# Designing a nanobody against ribosomal protein uL23

A tyrosine at the end of a helix, set among hydrophobic side chains with an aspartate nearby, marks the site addressed here. It belongs to the target, large ribosomal subunit protein uL23 from the Microgenomates group, and the binder is a 121-residue nanobody. Every structure and binding effect below is computed, not measured.

Target sequence: MKLSDVIIKPLITEKATGKAQIEVYTFVIHNQAGKAQIKTVLESIYKVKVKSVNITNRHGKTRRVGKYRLVKTLPNKKIAYVTLKSGQIDIFPKA

Starting nanobody: QVQLQESGGGLVQAGGSLRLSCAASGRTDDIYVTGWYRQAPGKERELVATIYASDKTDYADSVRGRFTIARDNAKNTVYLQMNSLNPEDTAVYYCNAQTVDRRTFDSEEYWGQGTQVTVSS

Backbone model:
């Protein structure tokens, strides 16, 4: 199982940093990723125990690209909100 | 960079056992998953067993109950214990490891050279 088939990157925004203060961590995930896969990967990478994973779908944004106003639809992405049973994911800023 | 060195292959009679070893060197702290794959002549390479850094394991249905994957952290070595071998287990066995940077999620995949396992009837 390749990592990029499950989790793409942590999502580090002002809102996500606030959620990290209450032990909820935010990740951009692959469209086909499942909750069990996300749990397995995060527990392996960060040595934590995952309590729950909540997945939210987001529609892709449309962008203009190139000088001829070519419209390109960005891929849809999913967001996972991960609550830990134990441990911390320390790549999220605290302050 | 990770280097993988496999050993333990060979010829064995049906019903017998072998233990394969995959020794990892280099930046092994970044390994989040190690797996064994096999490829028989004329077939596609298939996943046999996986062990995650969390110690979670997973097995292909064809080997479940007969093969066991385990890790010795002191030696940076992953083992595949193969019991109750049959001729259909004959293949080249490859060790695979995947690394991840926990901050950037940059990942790399590494393969060993392969070791031949031949099961005679």
């Amino acid at each position: 199982m390749k990592l990029s088939d499950v989790i793409i990157k942590p999502l580090i925004t002002e809102k996500a940093t606030g959620k990290a203060q209450i032990e909820v961590y935010t990740f951009v995930i692959h469209n086909q990723a499942g909750k069990a896969q996300i749990k397995t990967v995060l527990e392996s990478i960060y040595k934590v125990k995952v309590k729950s994973v909540n997945i939210t779908n987001r529609h892709g944004k449309t962008r203009r690209v190139g000088k001829y106003r070519l419209v390109k639809t960005l891929p849809n992405k999913k967001i996972a909100y991960v609550t830990l049973k134990s441990g911390q994911i320390d790549i999220f800023p605290k302050a | 960079q990770v280097q993988l060195q496999e050993s333990g292959g060979g010829l064995v009679q049906a019903g017998g056992s072998l233990r394969l070893s995959c020794a990892a060197s280099g930046r092994t702290d970044d390994i989040y998953v190690t797996g064994w794959y096999r490829q028989a002549p004329g077939k596609e390479r298939e996943l046999v067993a996986t062990i995650y850094a969390s110690d979670k394991t997973d097995y292909a249905d064809s080997v479940r109950g007969r093969f066991t994957i385990a890790r010795d952290n002191a030696k940076n070595t992953v083992y595949l214990q193969m019991n109750s071998l049959n001729p259909e287990d004959t293949a080249v066995y490859y060790c695979n490891a995947q690394t991840v940077d926990r901050r950037t999620f940059d990942s790399e995949e590494y393969w060993g050279q392969g070791t031949q396992v031949t099961v005679s009837s």

Numbering runs sequentially along each chain, without an antibody scheme. In the starting model, the binder's CDR1 and CDR2 loops meet the target helix around Ser44, while CDR3 reaches the target's Tyr46, a neighbouring strand and the N-terminus. Each design adds substitutions to the running best, initially the starting nanobody.

## A53N/F105W

Is binding better after A53N/F105W? No, it is predicted to be worse. In CDR3, Phe105 nestles among the target's Leu3, Ile7, Lys9, Pro10, Phe27, Ile45 and Tyr46. Tryptophan trades target Lys9 for Leu42 and hydrogen-bonds to Tyr46. In CDR2, Asn53 touches target Ser44 as alanine does, but its neighbours Tyr52 and Ser54 lose some packing, which may outweigh the new bond.

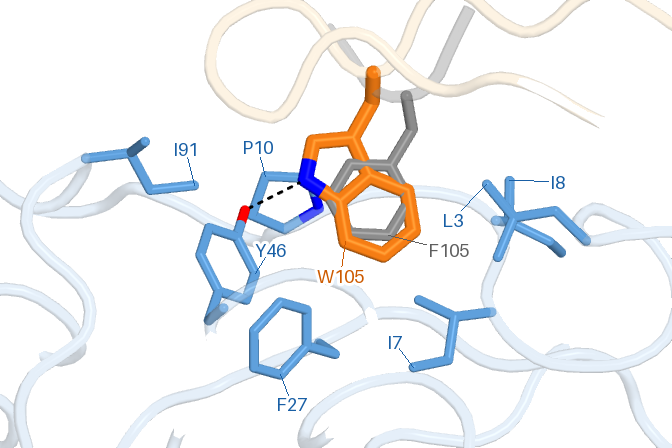
F105W, with the old side chain gray, the new one orange and target residues, including Phe27 and Tyr46, blue. Each close-up shows one of several predicted models, with close polar atoms joined by dashes; the text follows the consensus of the predictions, so the two can differ.

## K56R/R102Q

Any binding penalty from K56R/R102Q? Yes, a penalty is predicted. Lys56 in CDR2 rests against target Thr40. Arg102 in CDR3 lies against target Tyr46, hydrogen-bonds to it through its own backbone and forms a salt bridge with target Asp90. Glutamine lacks the charge for that bridge, a possible cause, but the variant cannot be placed reliably.

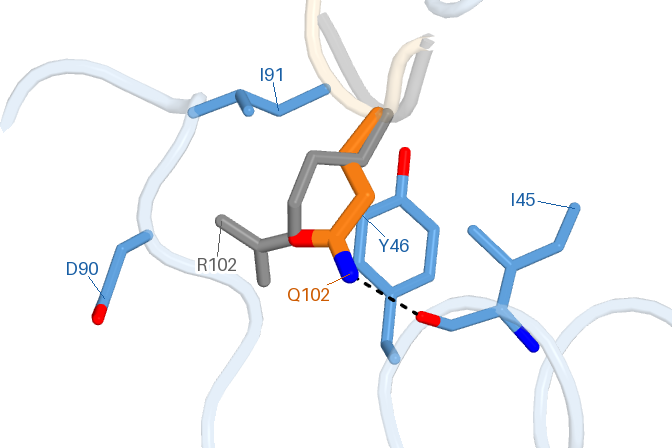
R102Q beside target Ile45, Tyr46, Asp90 and Ile91.

## K56R/R103I

What is the likely effect of K56R/R103I? A loss in predicted binding. The binder's Arg56 keeps lysine's contact with target Thr40 and adds a hydrogen bond, while Ile103 in CDR3 touches target Ile91 just as arginine does. These contacts do not explain the loss.

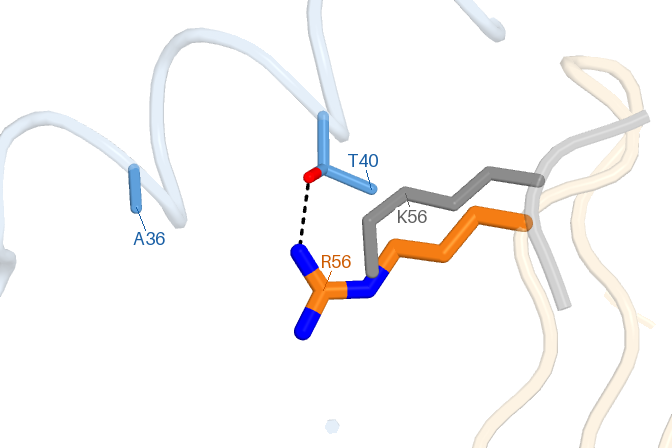
K56R near target Ala36 and Thr40.

## V100L/F105L

Judge V100L/F105L: does binding drop? Yes, steeply in the prediction, and no dependable pose emerges. In the running best, CDR3's Val100 sits against target Leu3 and Ile45, beside the hydrophobic patch holding the binder's Phe105. The leucines move a branch point and remove an aromatic ring, so shape may matter here as well as hydrophobicity.

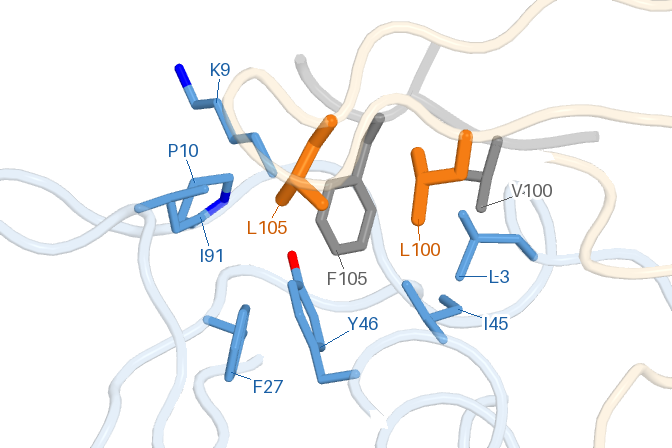
V100L/F105L among target residues including Leu3, Phe27, Ile45 and Tyr46.

## Y52N/Q98F

Does Y52N/Q98F improve binding? No, modelled binding is far worse, and the binder's placement is uncertain. Tyr52 in CDR2 covers target Met1 and Thr40, and Gln98 in CDR3 hydrogen-bonds to the Met1 backbone. Asparagine offers less surface than tyrosine, and phenylalanine's side chain cannot make that bond, so either could be responsible.

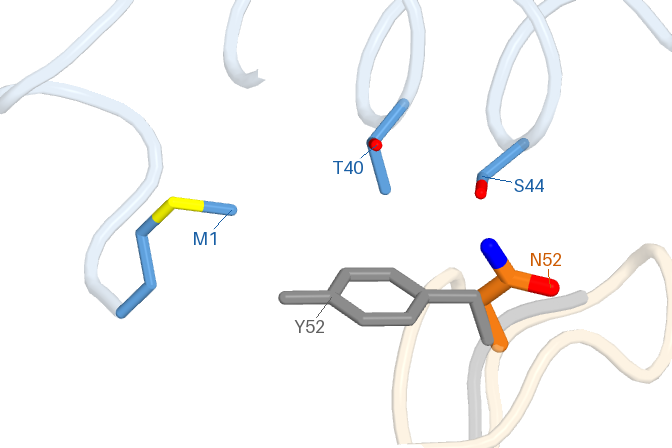
Y52N laid onto the earlier design's pose, with target Met1, Thr40 and Ser44.

## A53Y/R102L

Does A53Y/R102L carry a penalty? Yes, computed binding weakens. Tyrosine adds bulk where the binder's small Ala53 meets target Ser44, and leucine cannot reproduce Arg102's salt bridge to target Asp90. Without a trustworthy pose, crowding and lost charge both remain conjectures.

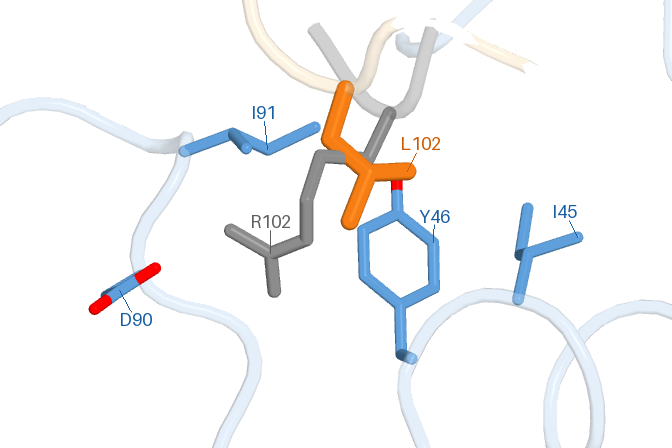
R102L beside target Ile45, Tyr46, Asp90 and Ile91.

## S54N/S107I

What should we expect from S54N/S107I? No real change in predicted binding, so the starting nanobody remains the running best. In CDR2, Asn54 still touches target Ser44 but gives up serine's hydrogen bond to it and the contact with target Glu43. The binder's Ser107 only grazes target Leu3, and isoleucine finds no lasting partner. That same Leu3 loses the binder's Tyr32 but gains its Val33, Tyr37 and Leu47, perhaps an even trade.

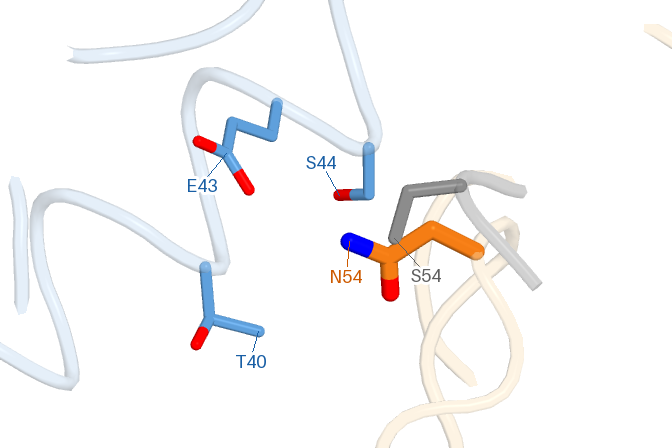
S54N near target Thr40, Glu43 and Ser44.

## Y32V/V100I

Consider Y32V/V100I: does binding fall? No, it is predicted to climb, and this design becomes the running best. Tyr32 in CDR1 contacts target Leu3, Ser44 and Ile45 and hydrogen-bonds to the Leu3 backbone, whereas valine keeps only Ser44 and Ile45. The binder's Ile100 retains target Ile45 and exchanges Leu3 for Ser4, while its Tyr52 moves from target Met1 to Leu3.

Shrinking one side chain and enlarging another may seat the loops better, despite lost hydrogen bonds, but neither substitution can be credited alone.

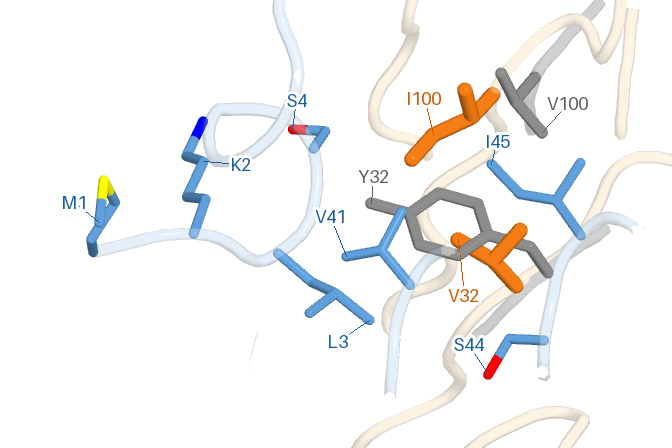
Y32V/V100I with target residues including Leu3, Ser4, Ser44 and Ile45.

## V32Y/Q98E

Is binding stronger with V32Y/Q98E? No, it is computed to be far weaker, and the pose shifts. Val32 contacts target Ser44 and Ile45, but the restored tyrosine lands on target Lys15, Gly18, Lys19 and Ile22. The binder's Gln98, which now hydrogen-bonds to target Ser4, becomes a glutamate paired with Lys15. A new salt bridge seems poor compensation for leaving the original position.

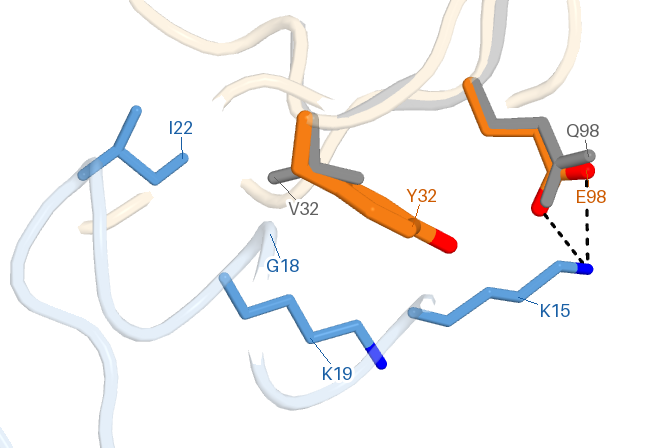
V32Y/Q98E, with the old binder laid onto the new pose, near target Lys15, Gly18, Lys19 and Ile22.

## F105W/S107T

Is there a cost to F105W/S107T? Yes, predicted binding suffers. Trp105 keeps phenylalanine's contacts, adds target Ile8 and Leu42 and hydrogen-bonds to Tyr46. Thr107 loses serine's faint touch on target Ser4. Meanwhile the binder's Arg102 loses its bridge to target Asp90. Both tryptophan designs so far shed contacts elsewhere, suggesting that the larger ring fits at its neighbours' expense.

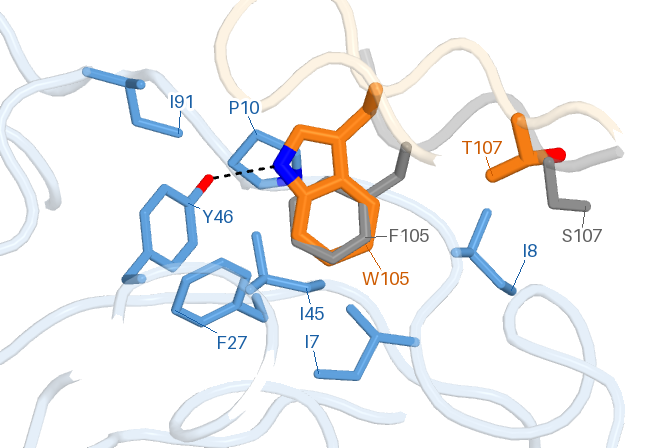
F105W/S107T with target residues including Ile7, Ile8, Phe27 and Tyr46.

## I100P/R102L

What is I100P/R102L likely to do? It brings a large predicted loss, with no credible pose. Proline removes a backbone NH and constrains CDR3 where Ile100 meets target Ser4 and Ile45. Leucine again removes the charge facing target Asp90. Either change could unseat the loop.

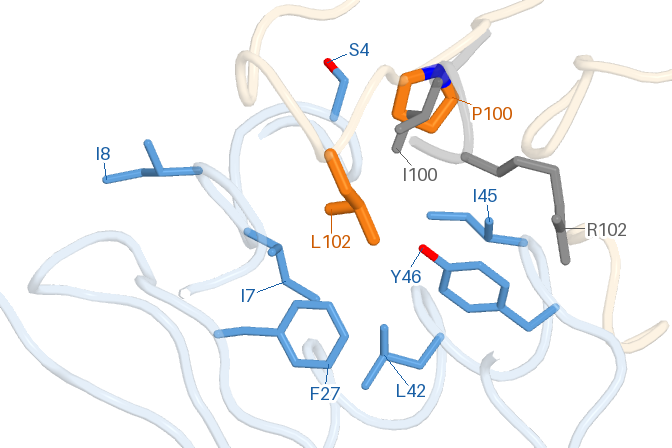
I100P/R102L laid onto the earlier design's pose, near target residues including Ser4, Ile45 and Tyr46.

## Q98E/D106S

Is binding better after Q98E/D106S, or not? It is about unchanged in the model, and neither substitution is kept. Glu98 loses glutamine's hydrogen bond to target Ser4 and merely brushes Lys2, Leu3 and Ser4. CDR3 position 106 has no persistent target contact before or after. Since glutamate is tolerated here, the V32Y/Q98E loss may owe more to the tyrosine or to the pairing.

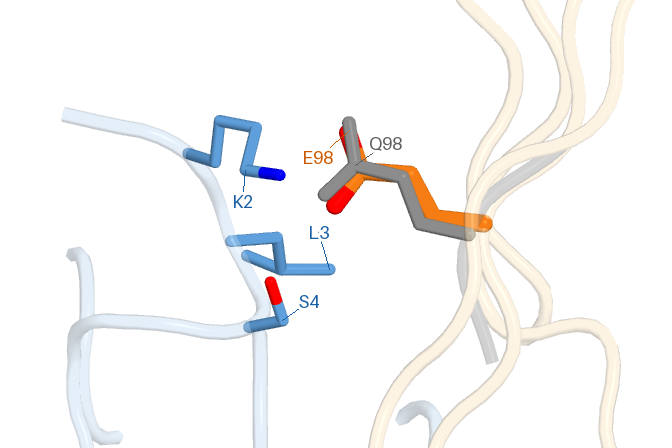
Q98E beside target Lys2, Leu3 and Ser4.

## Q98L/R102F

Any penalty from Q98L/R102F? Yes, a heavy one is predicted. Hydrophobic side chains replace the binder's hydrogen-bond partner for target Ser4 and its salt-bridge partner for target Asp90. Those lost polar links are a plausible cause, though the variant's pose is too uncertain to tell.

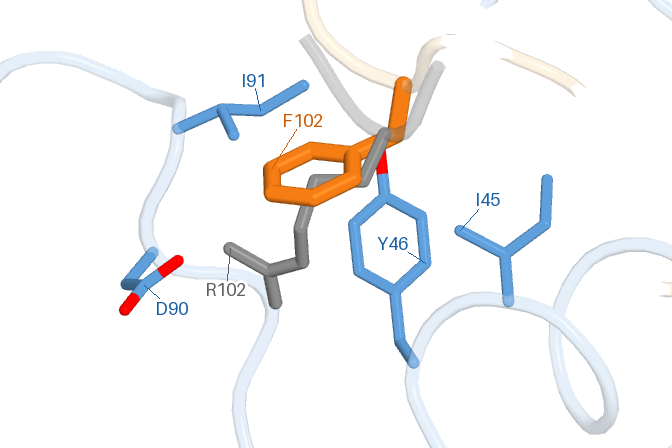
R102F laid onto the earlier design's pose, with target Ile45, Tyr46, Asp90 and Ile91.

## S54G/I100V

Weigh up S54G/I100V: does binding drop? Yes, the prediction has it dropping. The binder's Ser54 contacts target Glu43 and makes a backbone hydrogen bond to Ser44, while glycine only skims Ser44. Val100 keeps target Ile45 but returns from Ser4 to Leu3, and the binder's Glu109 loses a salt bridge with target Lys2. Isoleucine may fit better, or glycine may loosen CDR2.

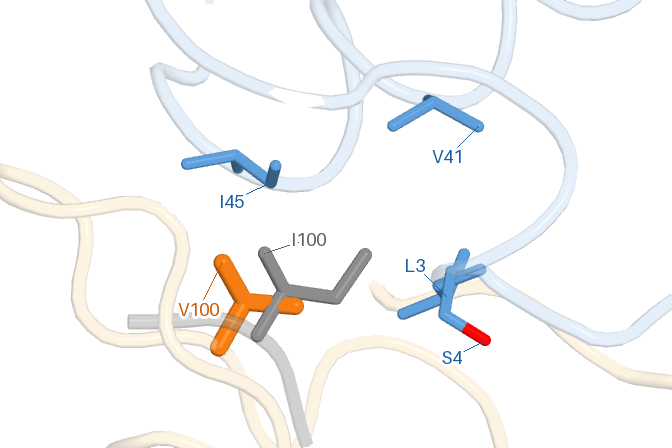
I100V among target Leu3, Ser4, Val41 and Ile45.

## V33A/Y52K

How is V33A/Y52K likely to affect binding? A large loss is computed. Val33 in CDR1 leans on target Leu3, which alanine scarcely reaches. Lys52 touches target Leu3 and Thr40 as tyrosine does, but puts a flexible, charged chain in place of a broad ring. Thinner hydrophobic cover over Leu3 may be the problem.

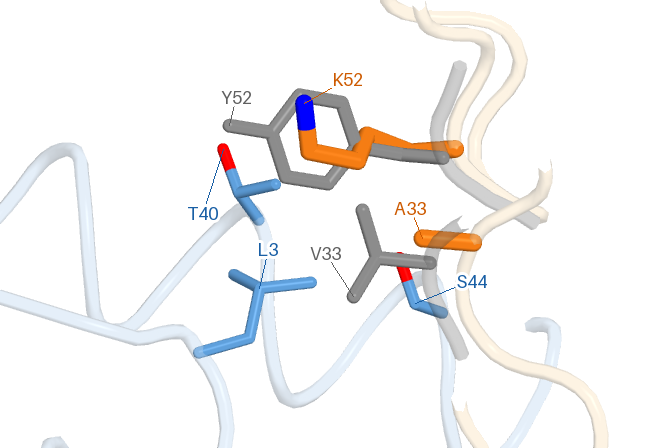
V33A/Y52K near target Leu3, Thr40 and Ser44.

## V32Q/V33Y

Does binding improve with V32Q/V33Y? Yes, it is predicted to, and this design becomes the running best. Where Val32 simply rests against target Ser44 and Ile45, Gln32 hydrogen-bonds to Ser44 through both backbone and side chain, bonds to the Ile45 backbone and still lies against Ile45. Tyr33 keeps valine's contact with target Leu3, which the binder's Ile100 now also reaches. A backbone bond to target Ser44 passes from the binder's Ser54 to Ala53.

Helix ends often expose unpaired backbone groups, which would suit glutamine's amide, although the larger Tyr33 may contribute too.

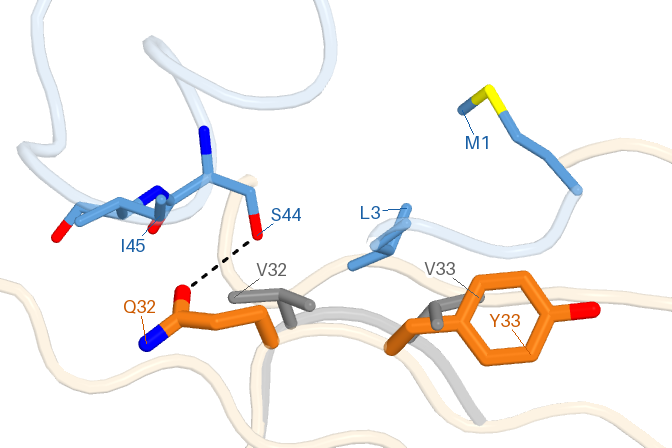
V32Q/V33Y with target Met1, Leu3, Ser44 and Ile45.

## K56F/R102P

Does K56F/R102P cost any binding? Yes, a great deal in the prediction, which yields no reliable placement. The binder's Lys56 now hardly meets target Thr40, whereas its Arg102 still engages target Tyr46 and Asp90. Proline, which removes the charge and restricts the backbone, is therefore the likelier cause.

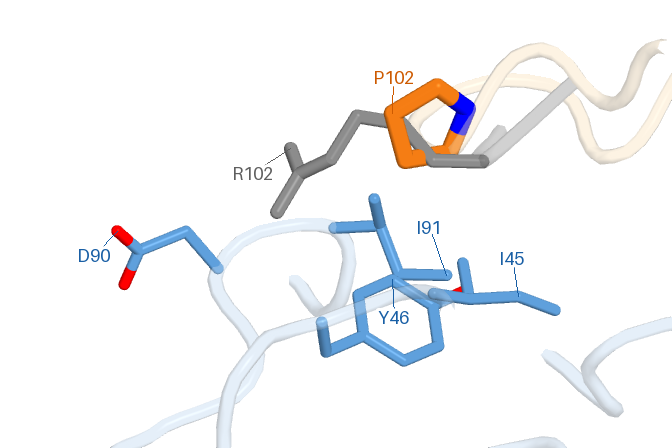
R102P beside target Ile45, Tyr46, Demonstrating Asp90 and Ile91.

## R103E/F105Y

Judge R103E/F105Y: does binding decline? Yes, modelled binding falls sharply, and the pose is unresolved. The binder's Arg103 only grazes target Pro10 and Ile91, but glutamate reverses its charge near the stretch carrying target Asp90. Tyr105 would bring a hydroxyl into the hydrophobic patch around target Phe27. Charge repulsion or a buried polar group could each account for the loss.

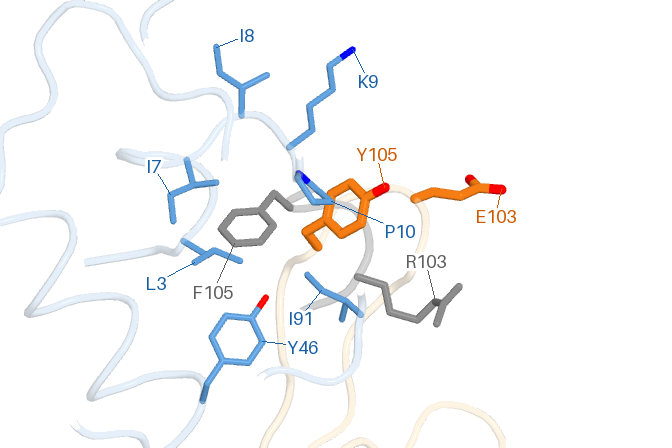
R103E/F105Y with target residues including Ile7, Pro10, Tyr46 and Ile91.

## The resulting nanobody

The best design overall is the one produced by V32Q/V33Y, which differs from the start by Y32Q/V33Y/V100I. It is predicted to bind far better than the starting nanobody, with moderate confidence in the modelled interface.

Final sequence: QVQLQESGGGLVQAGGSLRLSCAASGRTDDIQYTGWYRQAPGKERELVATIYASDKTDYADSVRGRFTIARDNAKNTVYLQMNSLNPEDTAVYYCNAQTIDRRTFDSEEYWGQGTQVTVSS

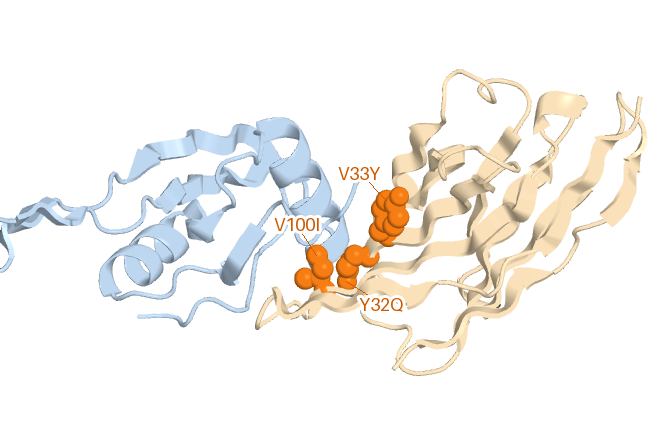
The whole final complex, with the target pale blue, the binder pale orange and the side chains changed by Y32Q/V33Y/V100I as orange spheres.

## What this target wants from a binder

Because substitutions come in pairs, preferences at single positions are inferences. In CDR3, the predictions favor phenylalanine at 105 for the patch around target Ile7, Pro10, Phe27 and Tyr46, arginine at 102 for target Tyr46 and Asp90, and isoleucine at 100 for target Leu3 and Ile45. They favor glutamine at binder positions 32 and 98, hydrogen-bonding to the target's helix end and N-terminal backbone respectively. Tyrosines at binder positions 33 and 52 cover target Leu3, Met1 and Thr40, with the small Ala53 and Ser54 beside target Ser44.

The predictions argue against replacing the binder's Arg102 or Phe105, even with a similar ring at 105, and against proline at 100 or 102, a hydrophobic residue at 98, or losing the ring at 52. They favor keeping these contacts intact together over adding a bond in one place while giving up contacts in another.